# Mutating a minibinder against a Polyporaceae ricin B lectin domain

The binder covers a patch of short strands and loops on a ricin B lectin domain-containing protein from Polyporaceae, where nonpolar side chains lie among polar and charged ones. Every structure and binding effect described here comes from computation, not from experiment.

Target sequence: MKTFFAVLATALTAASYVEAAIPNNTPLHINSHLDSGLALTLANNVPTAFLLVDSPGSSTPSDLSLFNLTAGEQYGQIFHDDLCITANGVTPGNALVVDTCSDDPAQLWWMAESRLTIQNADNNCITLCDEALRAVVLLEACNITIADRQEWKTFVAITRPDL

Starting binder, 84 residues: PFKLGIQALNEPDPQVILNVLKLVIRKLPEGDAAELRKLVEVFQKIVAENGGDPEKLANDPAYIEIKEKLRVFLEMVVEKYENQ

On the target, Phe50 and Ala95 sit in loops, while Arg134, Val136 and Leu138 lie on a strand close to Cys129 and Asp130. The binder approaches with its first two helices and the loop between them. Each design mutates the template, meaning the best binder so far, and is compared with it.

## R26A

R26A is predicted to be tolerated, leaving binding about the same. In the binder's second helix, Arg26 forms a salt bridge with the target's Asp130, whereas alanine makes no lasting contact. Binder Leu23 meanwhile gains contact with target Val136. The salt bridge appears dispensable, perhaps because water competes for exposed charges. The template keeps Arg26.

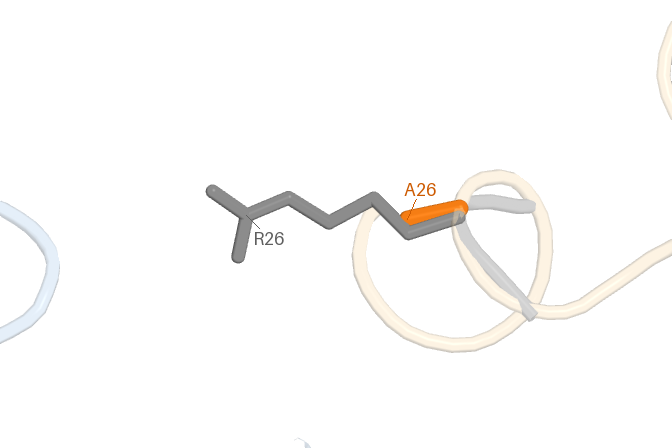
R26A with the old binder overlaid on the new pose, old side chain gray and new orange; target residues, blue in these close-ups, are too distant to appear. Here and below, any dashes link polar atoms that lie close in one sampled model; the discussion ignores those that don't recur across predictions.

## Q7S and N19E

Predicted binding is weaker with Q7S and N19E, and the binder cannot be placed reliably. In the template, first-helix Gln7 rests on target Phe50, and second-helix Asn19 hydrogen-bonds to the backbone of target Leu133 and Arg134. Serine may be too short, and glutamate cannot donate hydrogen bonds as an amide does. Either could be responsible, and both are dropped.

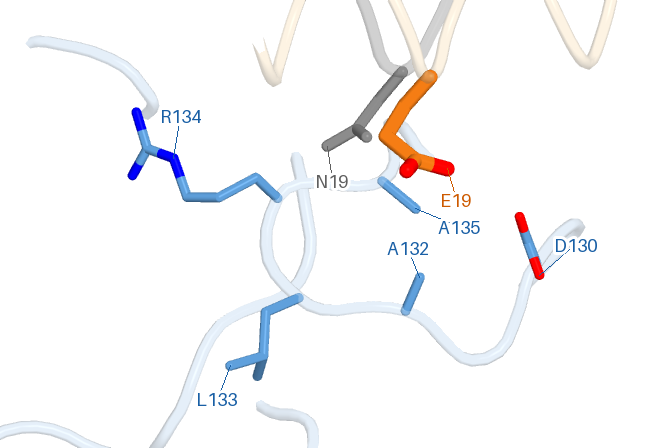
N19E near the target's Asp130, Leu133, Arg134 and Ala135.

## Q7M

Q7M is predicted to boost binding. Like glutamine, methionine lies against the target's Phe50, so the partner is unchanged. The likely gain is chemical: a flexible, nonpolar side chain of similar length covers an aromatic ring without burying a polar amide. Met7 enters the template.

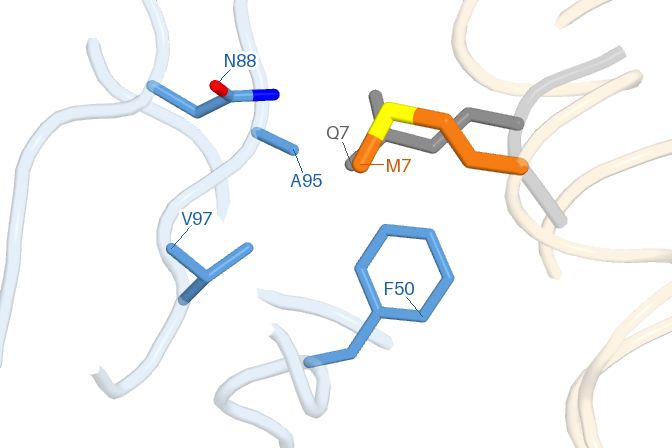
Q7M beside the target's Phe50, Asn88, Ala95 and Val97.

## M7T

M7T is predicted to diminish binding. Met7 reaches the target's Phe50, but the threonine design has no dependable pose. Threonine is shorter, more polar and branched next to the backbone, so it probably covers the ring poorly and suits the helix less well. Met7 stays.

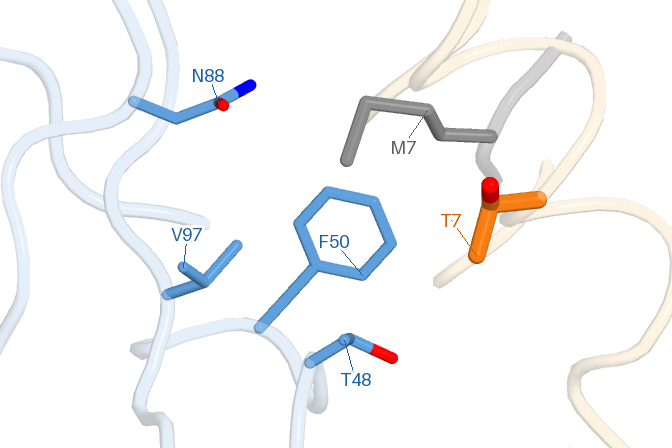
M7T with the target's Thr48, Phe50, Asn88 and Val97.

## P1T, E11F and P12G

Together, P1T, E11F and P12G are predicted to be severely damaging. The template's Pro1 and Pro12 only graze the target, while Glu11, in the connecting loop, hydrogen-bonds to target Asn44 and leans on Phe50. Phenylalanine cannot make that bond, and glycine may loosen the loop. With no trustworthy pose these remain guesses, and the template is unchanged.

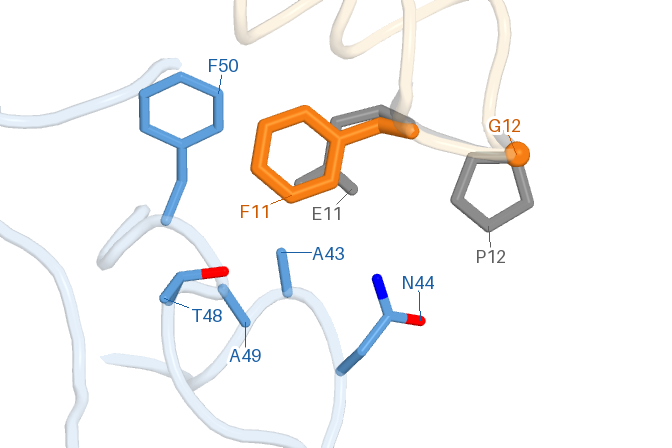
E11F and P12G, overlaid on the earlier pose, near the target's Asn44, Thr48 and Phe50.

## E11Q, P12E and V20A

Predicted binding is much stronger with E11Q, P12E and V20A. Gln11 now hydrogen-bonds to the backbone of the target's Thr48 and Phe50 and nestles against Ala49 and Phe50. Glu12 takes over the bond to target Asn44. In the second helix, Val20 rested on target Val136, which the smaller Ala20 only brushes.

Elsewhere, binder Leu4, Met7 and Val16 gain contacts with target Leu138, Ala95 and Phe50, respectively. Glutamine's amide can both donate and accept hydrogen bonds, which suits exposed backbone, and alanine may let the helices settle closer. The credit cannot be divided, and all three mutations join the template.

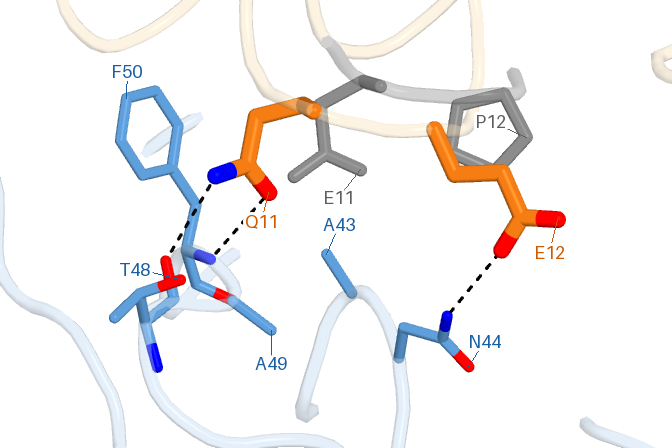
E11Q and P12E alongside the target's Asn44, Thr48, Ala49 and Phe50.

## L4M, A8E and V16G

The combination of L4M, A8E and V16G is predicted to diminish binding sharply. In the template, Leu4, Ala8 and Val16 all touch the target's Phe50, and Val16 also meets Leu52. Glutamate would bring charge to this nonpolar cluster, and glycine would remove packing and destabilize the second helix. The pose is too uncertain to check either idea, and none is kept.

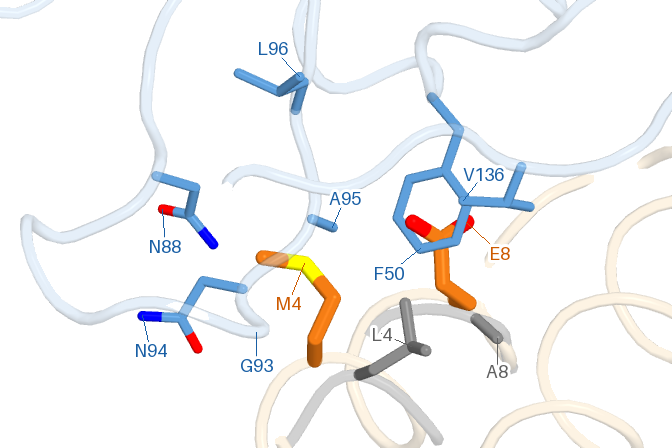
L4M and A8E, overlaid on the earlier pose, near the target's Phe50, Ala95 and Val136.

## A8V, E12L and L23V

A8V, E12L and L23V make predicted binding far weaker, with no reliable placement. Valine may crowd the target's Phe50 where Ala8 fits, and leucine cannot reproduce Glu12's hydrogen bond to target Asn44. Shortening Leu23 could also pull it away from target Cys129 and Leu138. The causes are entangled, and the template stands.

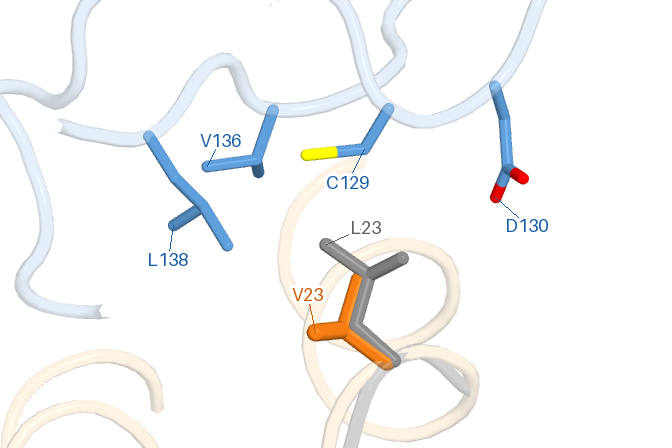
L23V, overlaid on the earlier pose, facing the target's Cys129, Val136 and Leu138.

## Q11R

Q11R alone is predicted to be highly damaging. Arginine still touches the target's Phe50 and bonds to the Thr48 backbone, but loses the Phe50 backbone bond and the Ala49 contact. Binder Glu12 also lets go of target Asn44, and Val16 of Leu52. The longer, charged side chain seems to disturb the fit of the whole loop, so Gln11 remains.

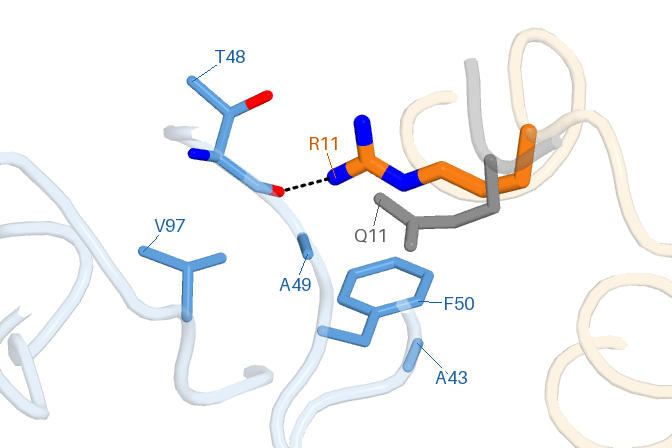
Q11R next to the target's Thr48, Ala49 and Phe50.

## F2Y

F2Y leaves predicted binding essentially unchanged. Near the binder's N-terminus, neither phenylalanine nor tyrosine holds a persistent contact with the target, so the added hydroxyl presumably has nothing there to engage. The template retains Phe2.

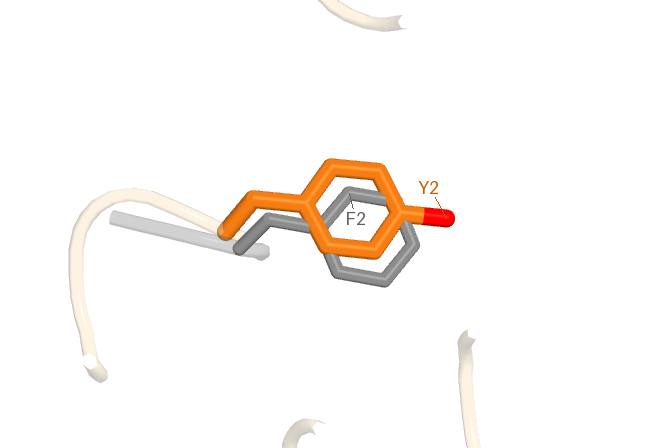
F2Y, with no target residue near enough to be drawn.

## L4V, A20L and R26K

With L4V, A20L and R26K, predicted binding is much weaker and the pose is uncertain. Valine may fall short of Leu4's target partners, Phe50, Ala95 and Leu138, while leucine may be too bulky where Ala20 skims Phe50 and Val136. Lysine preserves the charge facing target Asp130, and alanine was tolerated there earlier, making R26K the least likely cause. All three are discarded.

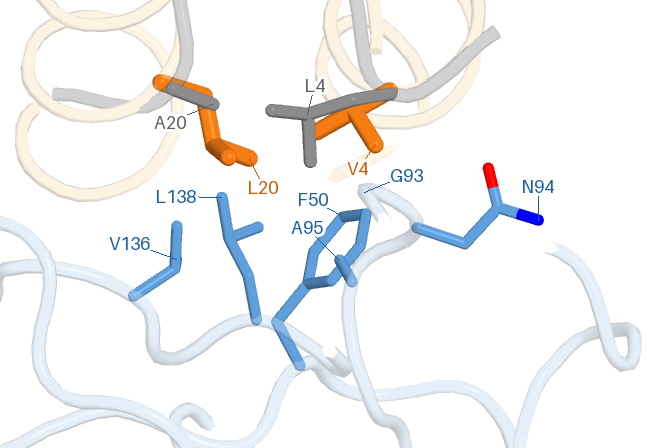
L4V and A20L among the target's Phe50, Ala95, Val136 and Leu138.

## L4E

L4E is predicted to diminish binding greatly. Glutamate touches the target's Asn94 and Ala95 and even hydrogen-bonds to the Ala95 backbone, but gives up leucine's contacts with Phe50 and Leu138. Binder Met7 loses Ala95 too. A new hydrogen bond apparently cannot repay lost hydrophobic packing and a charge beside nonpolar surface. The template keeps Leu4.

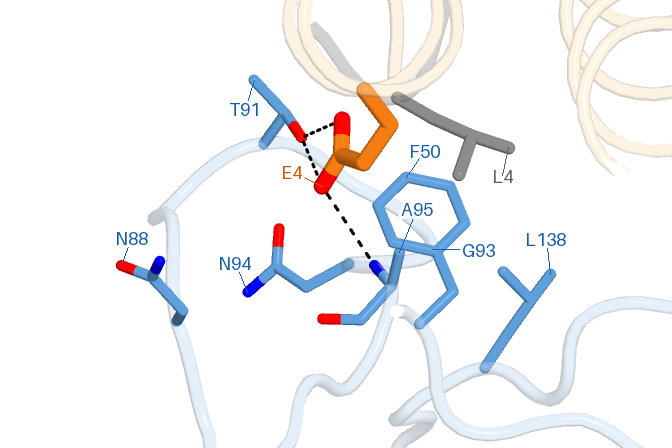
L4E with the target's Phe50, Asn94, Ala95 and Leu138.

## M7F and Q11V

The pair M7F and Q11V is predicted to be very damaging, and no convincing pose emerges. Met7 fits among the target's Phe50, Asn88 and Ala95, where a rigid ring may not. Valine has no polar side-chain atoms to replace Gln11's bonds to the target backbone. Either could explain the loss, and neither is adopted.

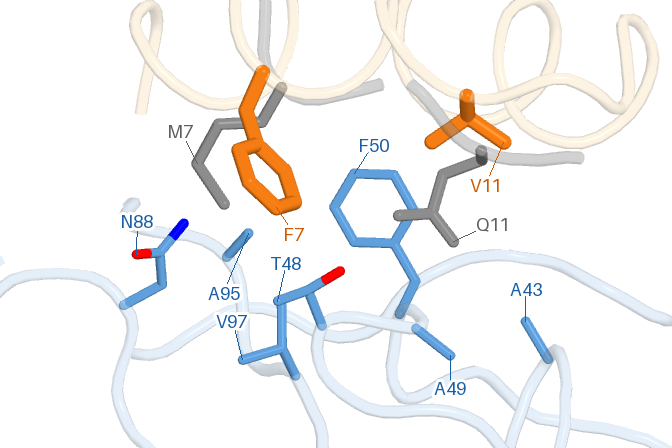
M7F and Q11V near the target's Thr48, Phe50, Asn88 and Ala95.

## L4F and V40A

L4F with V40A is predicted to be advantageous. Phe4 keeps the target's Ala95 and Leu138 and trades Phe50 for Asn94. Binder Leu23 gains target Val136, while Met7 loses Ala95. Position 40, in the third helix, has no consistent target contact before or after. The broad ring filling this shallow site is the more obvious explanation, although an indirect effect of V40A cannot be excluded. Both enter the template.

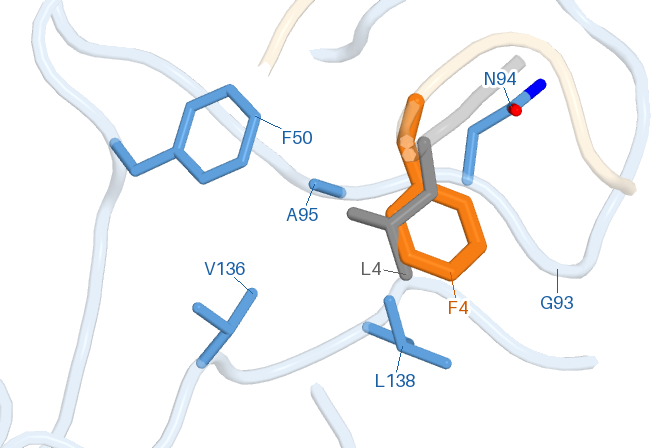
L4F amid the target's Asn94, Ala95 and Leu138.

## F4L, M7Q and Q11E

Predicted binding is far weaker when F4L, M7Q and Q11E restore three starting residues. Leu4 regains the target's Phe50 but leaves Asn94 and Ala95, Gln7 lacks methionine's contact with Asn88, and Glu11 loses Ala49 and the Thr48 backbone bond. The second helix shifts its contacts too: Val16 exchanges target Phe50 for Arg134, Asn19 gains a bond to the Leu133 backbone, and Leu23 loses Val136. This agrees with the earlier gains without isolating any, and the template holds.

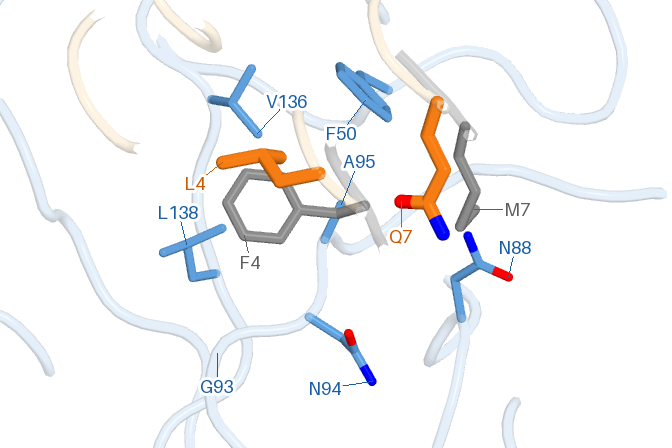
F4L and M7Q beside the target's Phe50, Asn88, Ala95 and Leu138.

## L23M

L23M is predicted to diminish binding. Methionine touches the same target residues as leucine, Cys129, Val136 and Leu138, so the contacts do not explain the loss. Leucine's branched shape may fit more snugly, or cost less flexibility on binding. Leu23 stays.

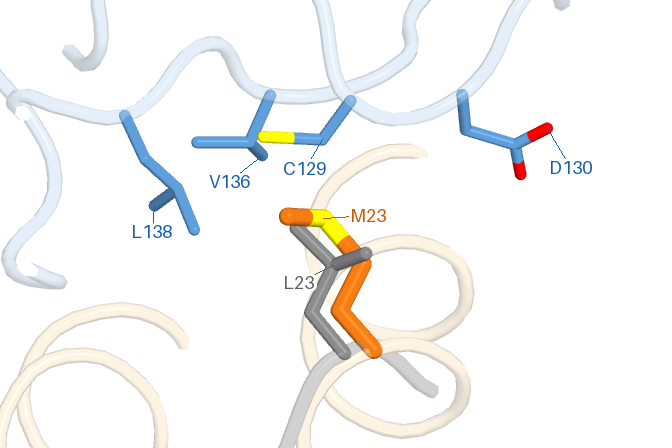
L23M against the target's Cys129, Val136 and Leu138.

## F4Y, N19D and L23A

F4Y, N19D and L23A are predicted to be strongly damaging, leaving the pose unresolved. Tyrosine adds a hydroxyl where Phe4 meets target Ala95 and Leu138. Aspartate lacks the donor that Asn19 may use to bond to the target's Arg134 backbone, and alanine removes most of Leu23's nonpolar surface. Any could contribute, and none is carried forward.

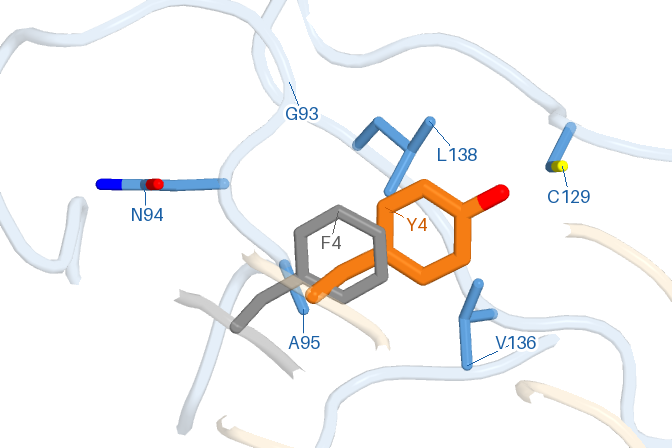
F4Y near the target's Asn94, Ala95 and Leu138.

## N19F and L23P

N19F and L23P yield much weaker predicted binding and no credible pose. Phenylalanine cannot keep Asn19's hydrogen bond to the target's Arg134 backbone. Proline would forfeit much of Leu23's packing and probably kink the second helix. Their shares are unknown, and the template is unchanged.

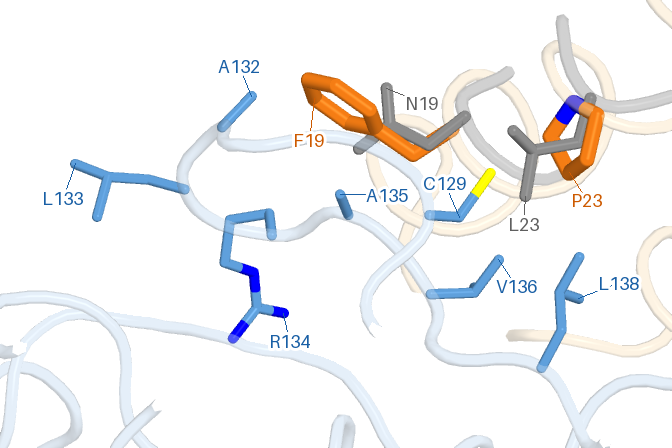
N19F and L23P along the target's Cys129, Arg134, Val136 and Leu138.

## The final design

The best design overall carries L4F, Q7M, E11Q, P12E, V20A and V40A. Its modelled interface is confident, and its predicted binding is much stronger than the starting binder's.

Final sequence: PFKFGIMALNQEDPQVILNALKLVIRKLPEGDAAELRKLAEVFQKIVAENGGDPEKLANDPAYIEIKEKLRVFLEMVVEKYENQ

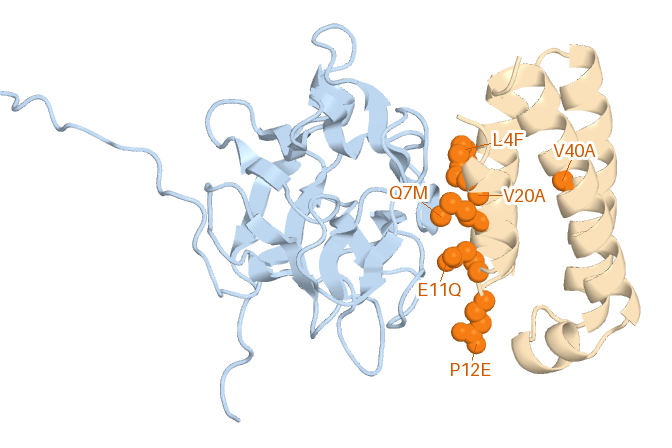
The whole final complex, with the target pale blue, the binder pale orange and side chains that differ from the start as orange spheres.

## What this target wants from a binder

The predictions favor nonpolar cover for the target's Phe50, supplied by a long, flexible Met7, a small Ala8 and Val16. They also favor a large hydrophobic residue at binder position 4, with phenylalanine against target Ala95 and Leu138 in the best design, and leucine at 23 against Cys129, Val136 and Leu138. A small residue at 20 may help, though it is never tested alone.

Among polar contacts, the predictions favor glutamine at 11 for the target's Thr48 and Phe50 backbone. The best design also pairs binder Glu12 with target Asn44 and Asn19 with the Arg134 backbone. Binder Asp13, Arg26 and Lys27 form salt bridges with target Arg134, Asp130 and Glu140, respectively, although Arg26 appears optional.

The clearest mutations to avoid, each predicted to weaken binding on its own, are glutamate at 4, threonine at 7, arginine at 11 and methionine at 23. Crowding positions 8 and 20, replacing Asn19, or putting glycine or proline in the second helix also looks risky, but that evidence comes only from combined mutations.